# Designing a nanobody against NifT

The target is NifT, a nitrogen fixation protein from Pseudomonadota. The site spans several strands and adjoining loops, mixing small nonpolar side chains with polar groups.

Target sequence: MPEVILRRNAQGTLLCYVAKRDLEAAVVAMEHDAEDRWGGTLSLANGERFFIEPRSSRPALPVTLRANKV

Starting nanobody: QVQLVESGGGLVQAGGSLRLSCAASESFSSIRAMGWFRQAPGPEREFVATIDFVERKDYYRNSVKGRFTISRDNAKNTVYLQMNNMKPEDTAVYYCAAVRLVGGGLTNAKWYWGQGTQVTVSS

Backbone model:
């Protein structure tokens, strides 16, 4: 199962590190990004897309999550 | 609405070069990221190269690194893909793509696609 690390940089940009590729790219689209629903499909600036199981609250960052490439 | 118009496709011999252009109908200041995808018969569209206009970072598919270069001309609202040392496996329809964030939120992303331009590399 691929793992990703989500973090914010100093400018507030949400970045996604894809451990298998040793590569980090900005998240440019996210299905759910609310206090009471967070996750789903993410789209990265490098053209890759991942699915993260939606959860009922926004996690503290940085966070390591399992993500399925879609 | 962002309209994307590709040009520059065609037939090239292996080892040759070709330059694709994608003109956007709006200024790049309204566009988060822009780039190229391609589709050969069979598989889904695959990522080729993108520019992140905010993080100012370029990304490439591993099989094209060192051969392809993505670039932009802000005055013409145009993104280019310089394709050098082309191989038969680069044969595909190349699509320009852009993503805009309406209101700055990630859930407000809107994707735009060009109509595609054929690139054929003969051996």
């Amino acid at each position: 199962m691929p793992e990703v690390i989500l973090r914010r940089n100093a400018q507030g940009t949400l970045l996604c590190y894809v451990a298998k590729r040793d590569l980090e790219a900005a998240v440019v689209a996210m299905e759910h990004d609310a206090e009471d629903r967070w996750g789903g499909t993410l789209s990265l600036a490098n053209g890759e897309r991942f699915f993260i199981e939606p959860r009922s609250s926004r996690p503290a960052l940085p966070v390591t999550l399992r993500a399925n490439k879609v | 609405q962002v309209q994307l118009v590709e040009s520059g496709g065609g037939l090239v011999q292996a080892g040759g070069s070709l330059r694709l252009s994608c003109a956007a109908s709006e200024s790049f200041s309204s566009i988060r990221a822009m780039g190229w995808f391609r589709q050969a018969p069979g598989p889904e569209r695959e990522f080729v190269a993108t520019i992140d206009f905010v993080e100012r970072k370029d990304y490439y598919r591993n099989s094209v690194k060192g051969r392809f270069t993505i670039s932009r001309d802000n005055a013409k609202n145009t993104v280019y893909l310089q394709m050098n040392n082309m191989k038969p496996e680069d044969t595909a329809v190349y699509y320009c793509a852009a993503v805009r964030l309406v209101g700055g939120g990630l859930t407000n992303a809107k994707w735009y696609w060009g109509q595609g331009t054929q690139v054929t590399v003969s051996s």

All structures and outcomes here come from comparing computed predictions, not from measurements. Numbering runs sequentially along each chain, and residues belong to the nanobody unless marked as NifT's.

## 1. L101I+L106R

Q: In CDR3, Leu101 grazes NifT Val28, while Leu106 lies along NifT Val27 to Met30, pairing backbones with the last. What does L101I+L106R do?

A: Computed binding goes down sharply, leaving no reliable placement. A charge may suit this nonpolar stretch poorly, though neither mutation is isolated.

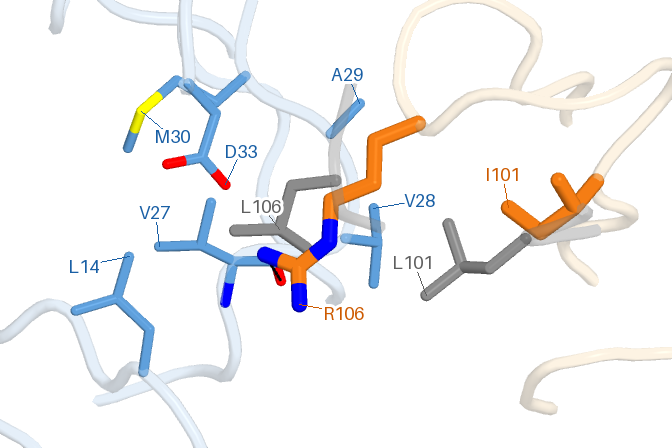
L101I+L106R near NifT Val27 to Met30, with old side chains gray, new ones orange and target residues blue. Each close-up shows one of several predicted models, with close polar atoms joined by dashes; the text counts only contacts that most of the models share.

## 2. D52N

Q: Asp52 in CDR2 rests against NifT Ala45. How does D52N fare?

A: It is computed to be strongly unfavorable, and the docking becomes uncertain. Asparagine is similar in size, suggesting that the carboxylate matters, although the alanine contact cannot explain why.

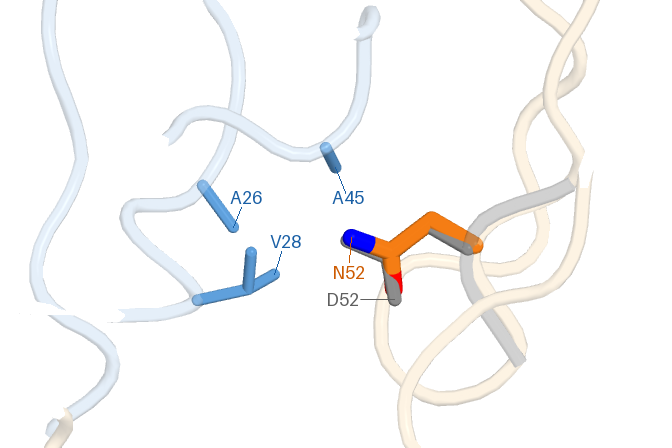
D52N, overlaid on the incumbent's pose, near NifT Ala26, Val28 and Ala45.

## 3. V99M+A109W+W111Q

Q: In CDR3, Val99 and Trp111 touch NifT Val28, and Ala109 touches NifT Ala29. What follows from V99M+A109W+W111Q?

A: Computed binding goes far down, with no dependable arrangement. Added bulk or the loss of Trp111's ring could be responsible.

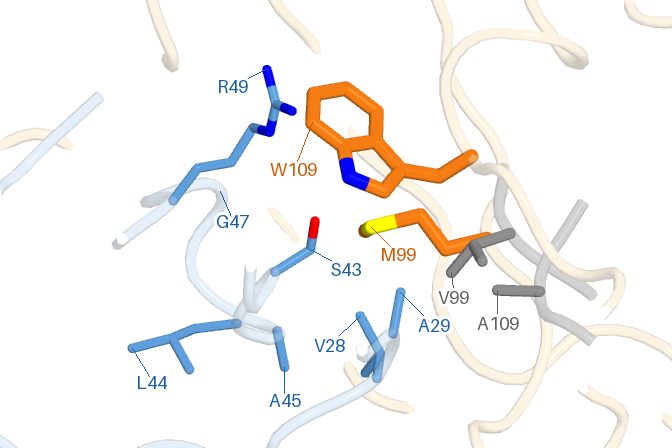
V99M+A109W, overlaid near NifT Val28 and Ala29.

## 4. Y59R

Q: Tyr59 in CDR2 covers NifT Ala25, Ala45 and Asn46. What happens with Y59R?

A: The mutation is computed to be highly unfavorable, and the complex is left uncertain. Flexible, charged arginine probably covers these small residues less well than a flat ring.

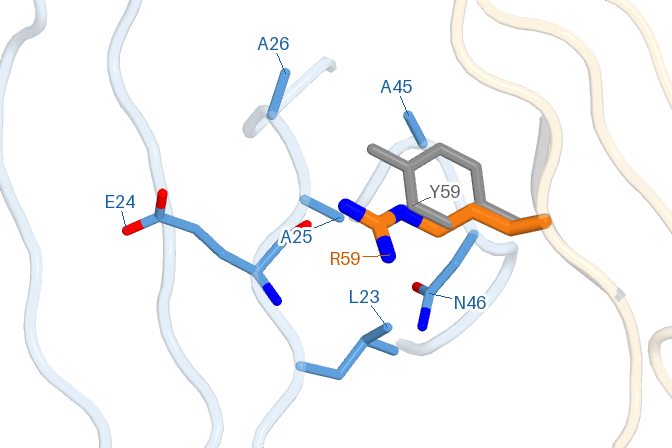
Y59R, overlaid near NifT Ala25, Ala45 and Asn46.

## 5. R32G+Y59K+L106F

Q: Arg32 in CDR1 meets NifT Val28, Tyr59 covers NifT Ala25 and Ala45, and Leu106 follows NifT Val27 to Met30. What about R32G+Y59K+L106F?

A: Computed binding goes down steeply, and no clear placement emerges. Losing the tyrosine may hurt again, but the effects cannot be separated.

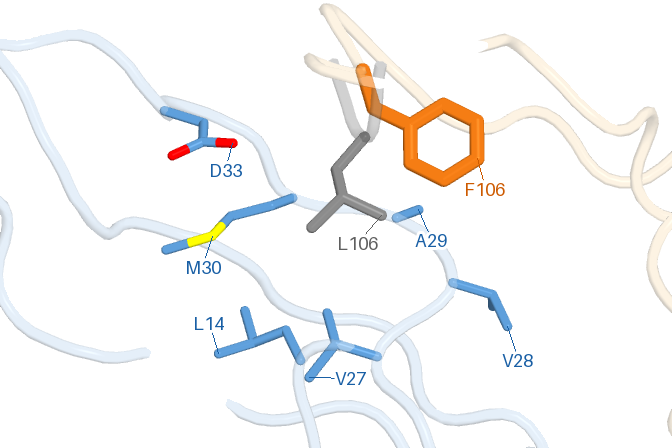
L106F, overlaid near NifT Val27 to Met30.

## 6. R32E+V99D+T107A

Q: Arg32 and Val99 contact NifT Val28, and CDR3's Thr107 contacts NifT His32 and Asp33. How does R32E+V99D+T107A compare?

A: It is computed to be very unfavorable, without a trustworthy docking. Burying carboxylates against a valine is plausibly costly.

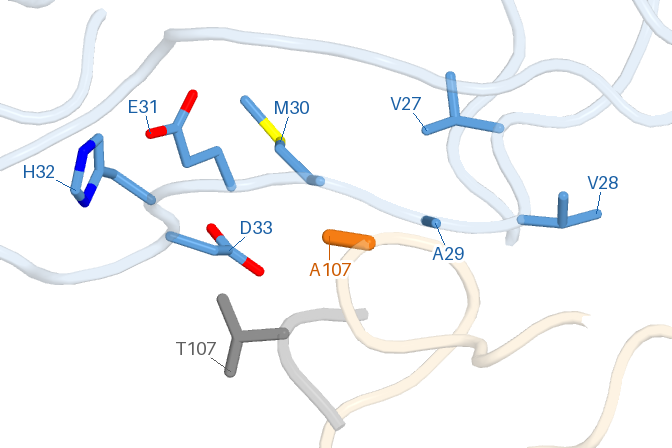
T107A, overlaid near NifT His32 and Asp33.

## 7. T50H

Q: Thr50 in CDR2 hydrogen-bonds to the backbone of NifT Ala45. What does T50H bring?

A: Computed binding goes down markedly, and the nanobody's position is unresolved. The larger histidine probably cannot reproduce that close bond.

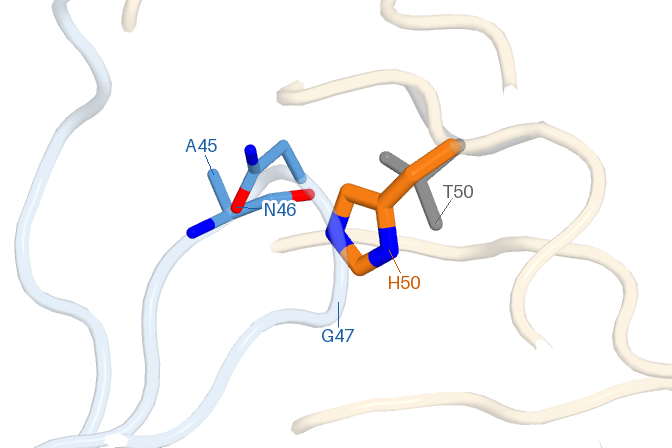
T50H, overlaid near NifT Ala45, Asn46 and Gly47.

## 8. T50M+L106V

Q: Thr50 bonds to NifT Ala45, and Leu106 lines NifT Val27 to Met30. What comes of T50M+L106V?

A: The pair is computed to be strongly unfavorable, with no convincing complex. Methionine lacks the hydroxyl and valine has less reach, so either could contribute.

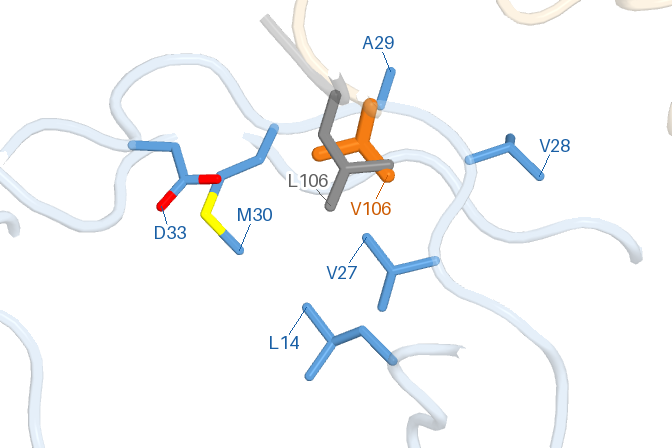
L106V near NifT Val27 to Met30.

## 9. R32H+E55F

Q: Arg32 touches NifT Val28, while CDR2's Glu55 hydrogen-bonds to NifT Asn9 and Thr13. How does R32H+E55F do?

A: Computed binding goes far down, and the docking is doubtful. Phenylalanine's side chain cannot make those bonds, which may be part of the cause.

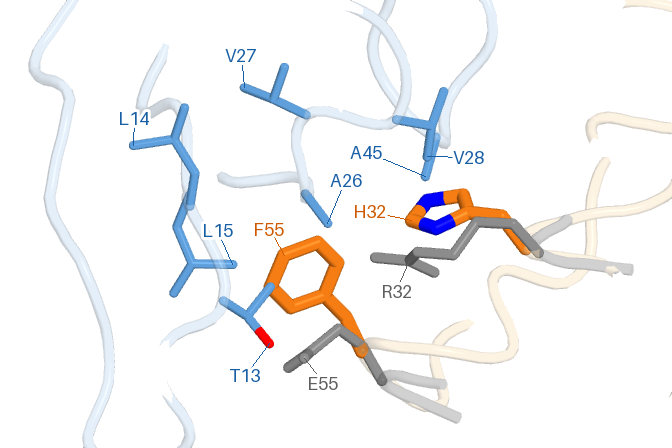
R32H+E55F, overlaid near NifT Thr13 and Val28.

## 10. R32H+D52E+T107S

Q: Arg32 meets NifT Val28, Asp52 meets NifT Ala45, and Thr107 meets NifT His32 and Asp33. What results from R32H+D52E+T107S?

A: This design is computed to be highly unfavorable and cannot be placed reliably. Moving the carboxylate outward at position 52 is one possible reason.

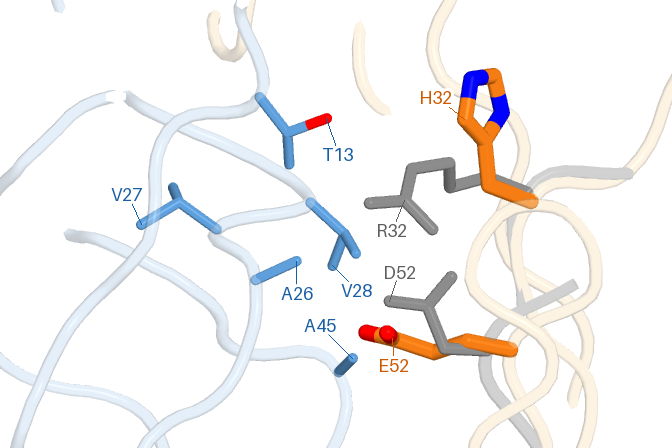
R32H+D52E, overlaid near NifT Val28 and Ala45.

## 11. A109L

Q: Ala109 sits against NifT Ala29. What does A109L do?

A: Computed binding goes up, making this the incumbent. Leu109 keeps that contact, Glu55 reaches NifT Leu15, and Tyr59 and Leu106 gain hydrogen bonds to NifT Glu24 and Asp33, respectively. Thr107 stops nestling against NifT His32 and Asp33. The larger side chain may help by resettling the interface.

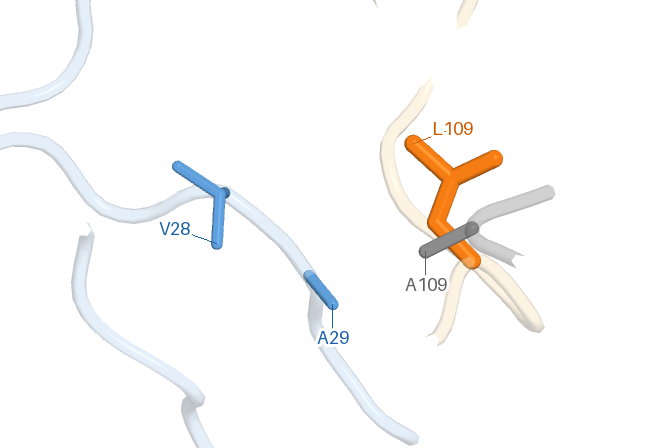
A109L near NifT Val28 and Ala29.

## 12. A33V

Q: Ala33 in CDR1 only brushes NifT Ala45. What happens when A33V is added?

A: Computed binding goes down. Val33 makes fuller contact with that alanine, while Thr107 regains its packing but loses a hydrogen bond to NifT Asp33's backbone. That exchange may outweigh the local gain.

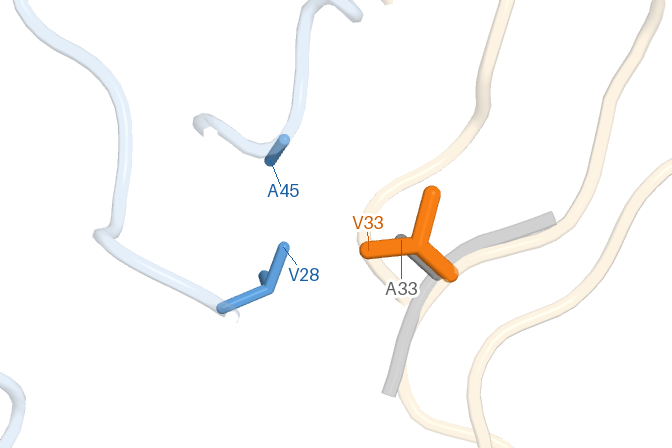
A33V near NifT Val28 and Ala45.

## 13. A33V+L109A

Q: Ala33 skims NifT Ala45, and Leu109 touches NifT Ala29. How does A33V+L109A fare?

A: It is computed to be favorable, so the incumbent is now the start plus A33V. Val33 presses on NifT Ala45, Ala109 still meets NifT Ala29, Leu106 leans on NifT Asp33, and Thr107 pairs backbones with NifT Met30. Valine helps with Ala109 but hurts with Leu109, perhaps because the two enlargements favor different seatings of CDR3.

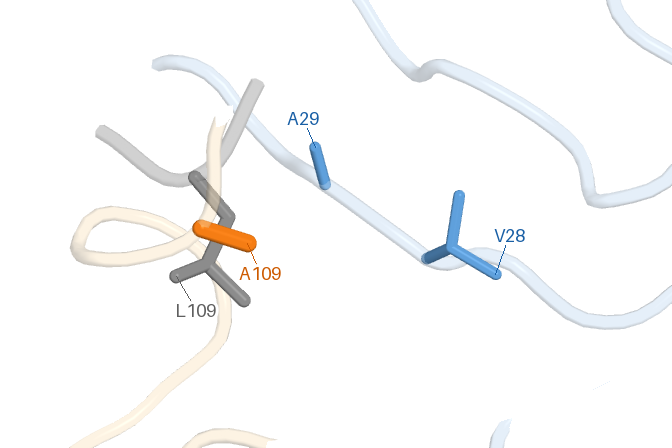
L109A near NifT Val28 and Ala29.

## 14. D52A+Y59W

Q: Asp52 touches NifT Ala45. Tyr59 now covers NifT Leu23, Ala25, Ala45 and Asn46 and bonds to NifT Glu24's backbone. What about D52A+Y59W?

A: Computed binding goes down sharply, with no settled arrangement. Losing the carboxylate or trading the phenol for a larger ring could each be costly.

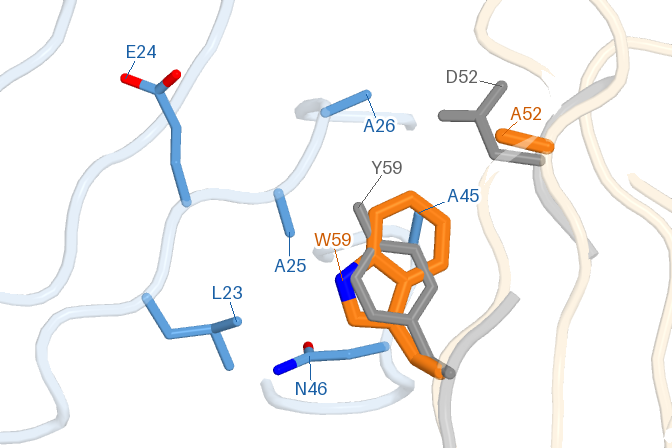
D52A+Y59W near NifT Glu24, Ala25 and Ala45.

## 15. T107S+A109L+K110P

Q: Thr107 bonds to the backbone at NifT Met30 and Asp33, Ala109 touches NifT Ala29, and neighboring Lys110 has no lasting contact. What follows from T107S+A109L+K110P?

A: Computed binding goes up, and all three mutations are carried forward. Ser107 keeps the bond to NifT Asp33, while Asn108 takes over the pairing with NifT Met30 and both touches and bonds to NifT Glu31. Leu109 only grazes the target, Pro110 makes no consistent contact, and Leu106 leaves NifT Val28. Proline may stiffen the loop in a useful shape, but no single mutation can be credited.

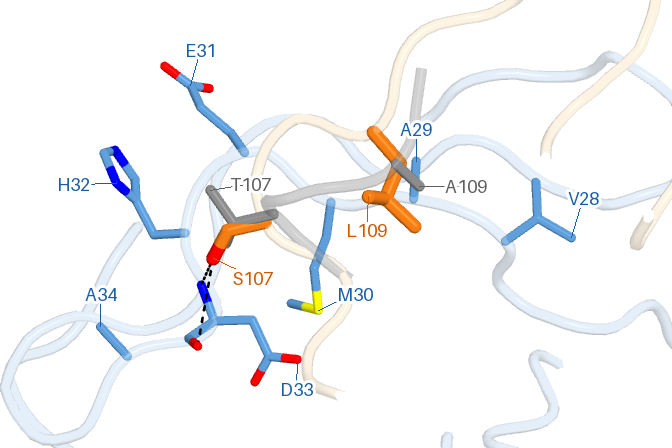
T107S+A109L near NifT Val28 to Ala34.

## 16. R32H+D52Y+N108S

Q: Arg32 contacts NifT Val28, Asp52 contacts NifT Ala45, and Asn108 bonds to NifT Met30 and Glu31. How does R32H+D52Y+N108S compare?

A: It is computed to be very unfavorable. His32 adds a bond to NifT Val28's backbone, and Tyr52 spreads onto NifT Thr13, Ala26 and Val28. However, Ser108 lacks the bond to NifT Glu31, Glu55 leaves NifT Leu15, and Tyr59's bond shifts from NifT Glu24 to NifT Ala26. These changes and the missing carboxylate may outweigh the added contacts.

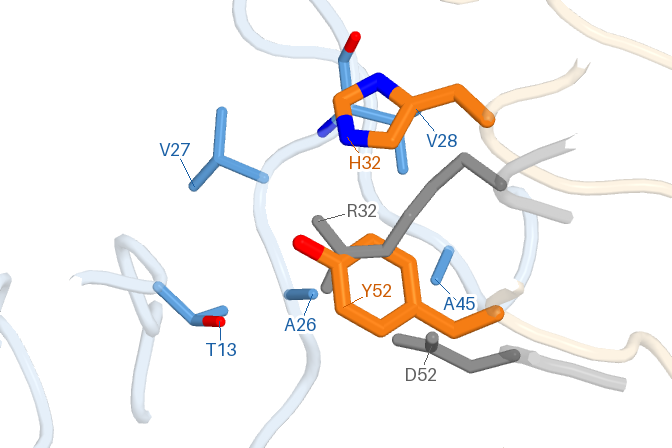
R32H+D52Y near NifT Thr13, Ala26, Val28 and Ala45.

## 17. Y59V

Q: Tyr59 bridges NifT Leu23 to Ala25 and NifT Ala45 to Asn46. What does Y59V do?

A: Computed binding goes far down, leaving the placement uncertain. Like the other replacements here, valine lacks the hydroxyl-bearing ring that seems to fit this patch.

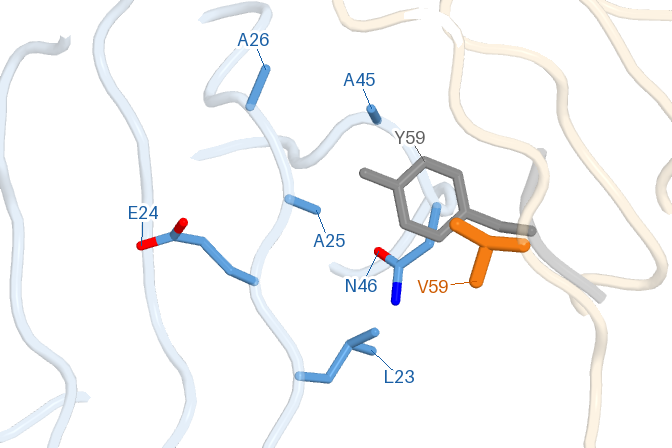
Y59V near NifT Leu23, Glu24, Ala25 and Asn46.

## 18. R32K+V54L+N108K

Q: Arg32 touches NifT Val28, CDR2's Val54 brushes NifT Thr13, and Asn108 bonds to NifT Met30 and Glu31. What comes of R32K+V54L+N108K?

A: The combination is computed to be strongly unfavorable. Lys32 and Leu54 keep similar contacts, but Lys108 touches NifT Glu31 without the former hydrogen bonds. Leu106 unpairs from NifT Met30, and Ser107 loses its bond to NifT Asp33. New packing by Leu106 and Pro110 around NifT Val28 apparently cannot compensate.

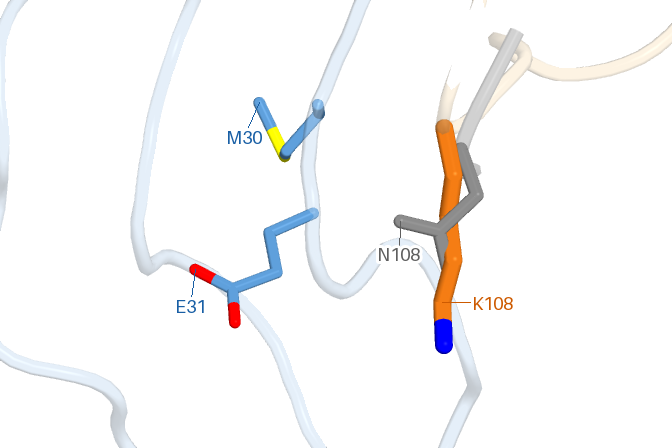
N108K near NifT Met30 and Glu31.

## What NifT wants from a binder

The best is design 15, carrying A33V+T107S+A109L+K110P. Its computed binding is far better than the start's, and its interface is predicted with moderate confidence.

Final sequence: QVQLVESGGGLVQAGGSLRLSCAASESFSSIRVMGWFRQAPGPEREFVATIDFVERKDYYRNSVKGRFTISRDNAKNTVYLQMNNMKPEDTAVYYCAAVRLVGGGLSNLPWYWGQGTQVTVSS

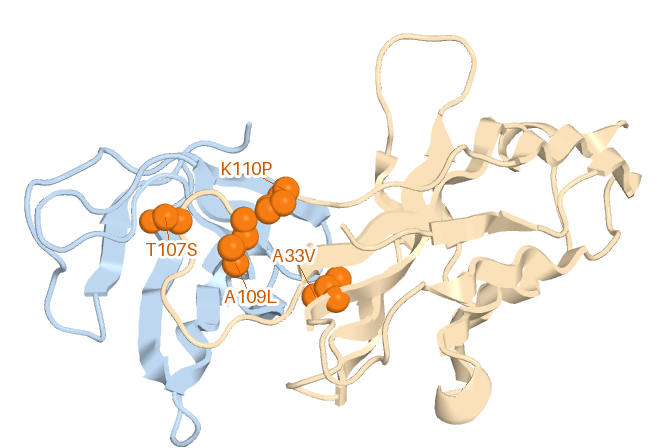
The final complex, with NifT pale blue, the nanobody pale orange and side chains that differ from the start as orange spheres.

Around NifT Ala45, the predictions favor a compact nonpolar Val33, a small hydroxyl-bearing Thr50, a short acidic Asp52 and an aromatic Tyr59. Single mutations support each choice. Framework Phe37 and Phe47 also make contact nearby but are untested.

They also favor keeping polar Glu55 by NifT Asn9 and Thr13, Arg32 and nonpolar Val99 against NifT Val28, and aliphatic Leu106 followed by small polar Ser107 and Asn108, which hydrogen-bond along NifT Met30 to Asp33. This evidence comes from combined mutations and is less certain.

The predictions discourage replacing Asp52 or Tyr59, enlarging Thr50 and, more tentatively, putting charges at positions 99 or 106. Extra contacts alone are a poor guide, and leucine at position 109 is favored in only some combinations, so it needs judging together with position 33 and the rest of CDR3.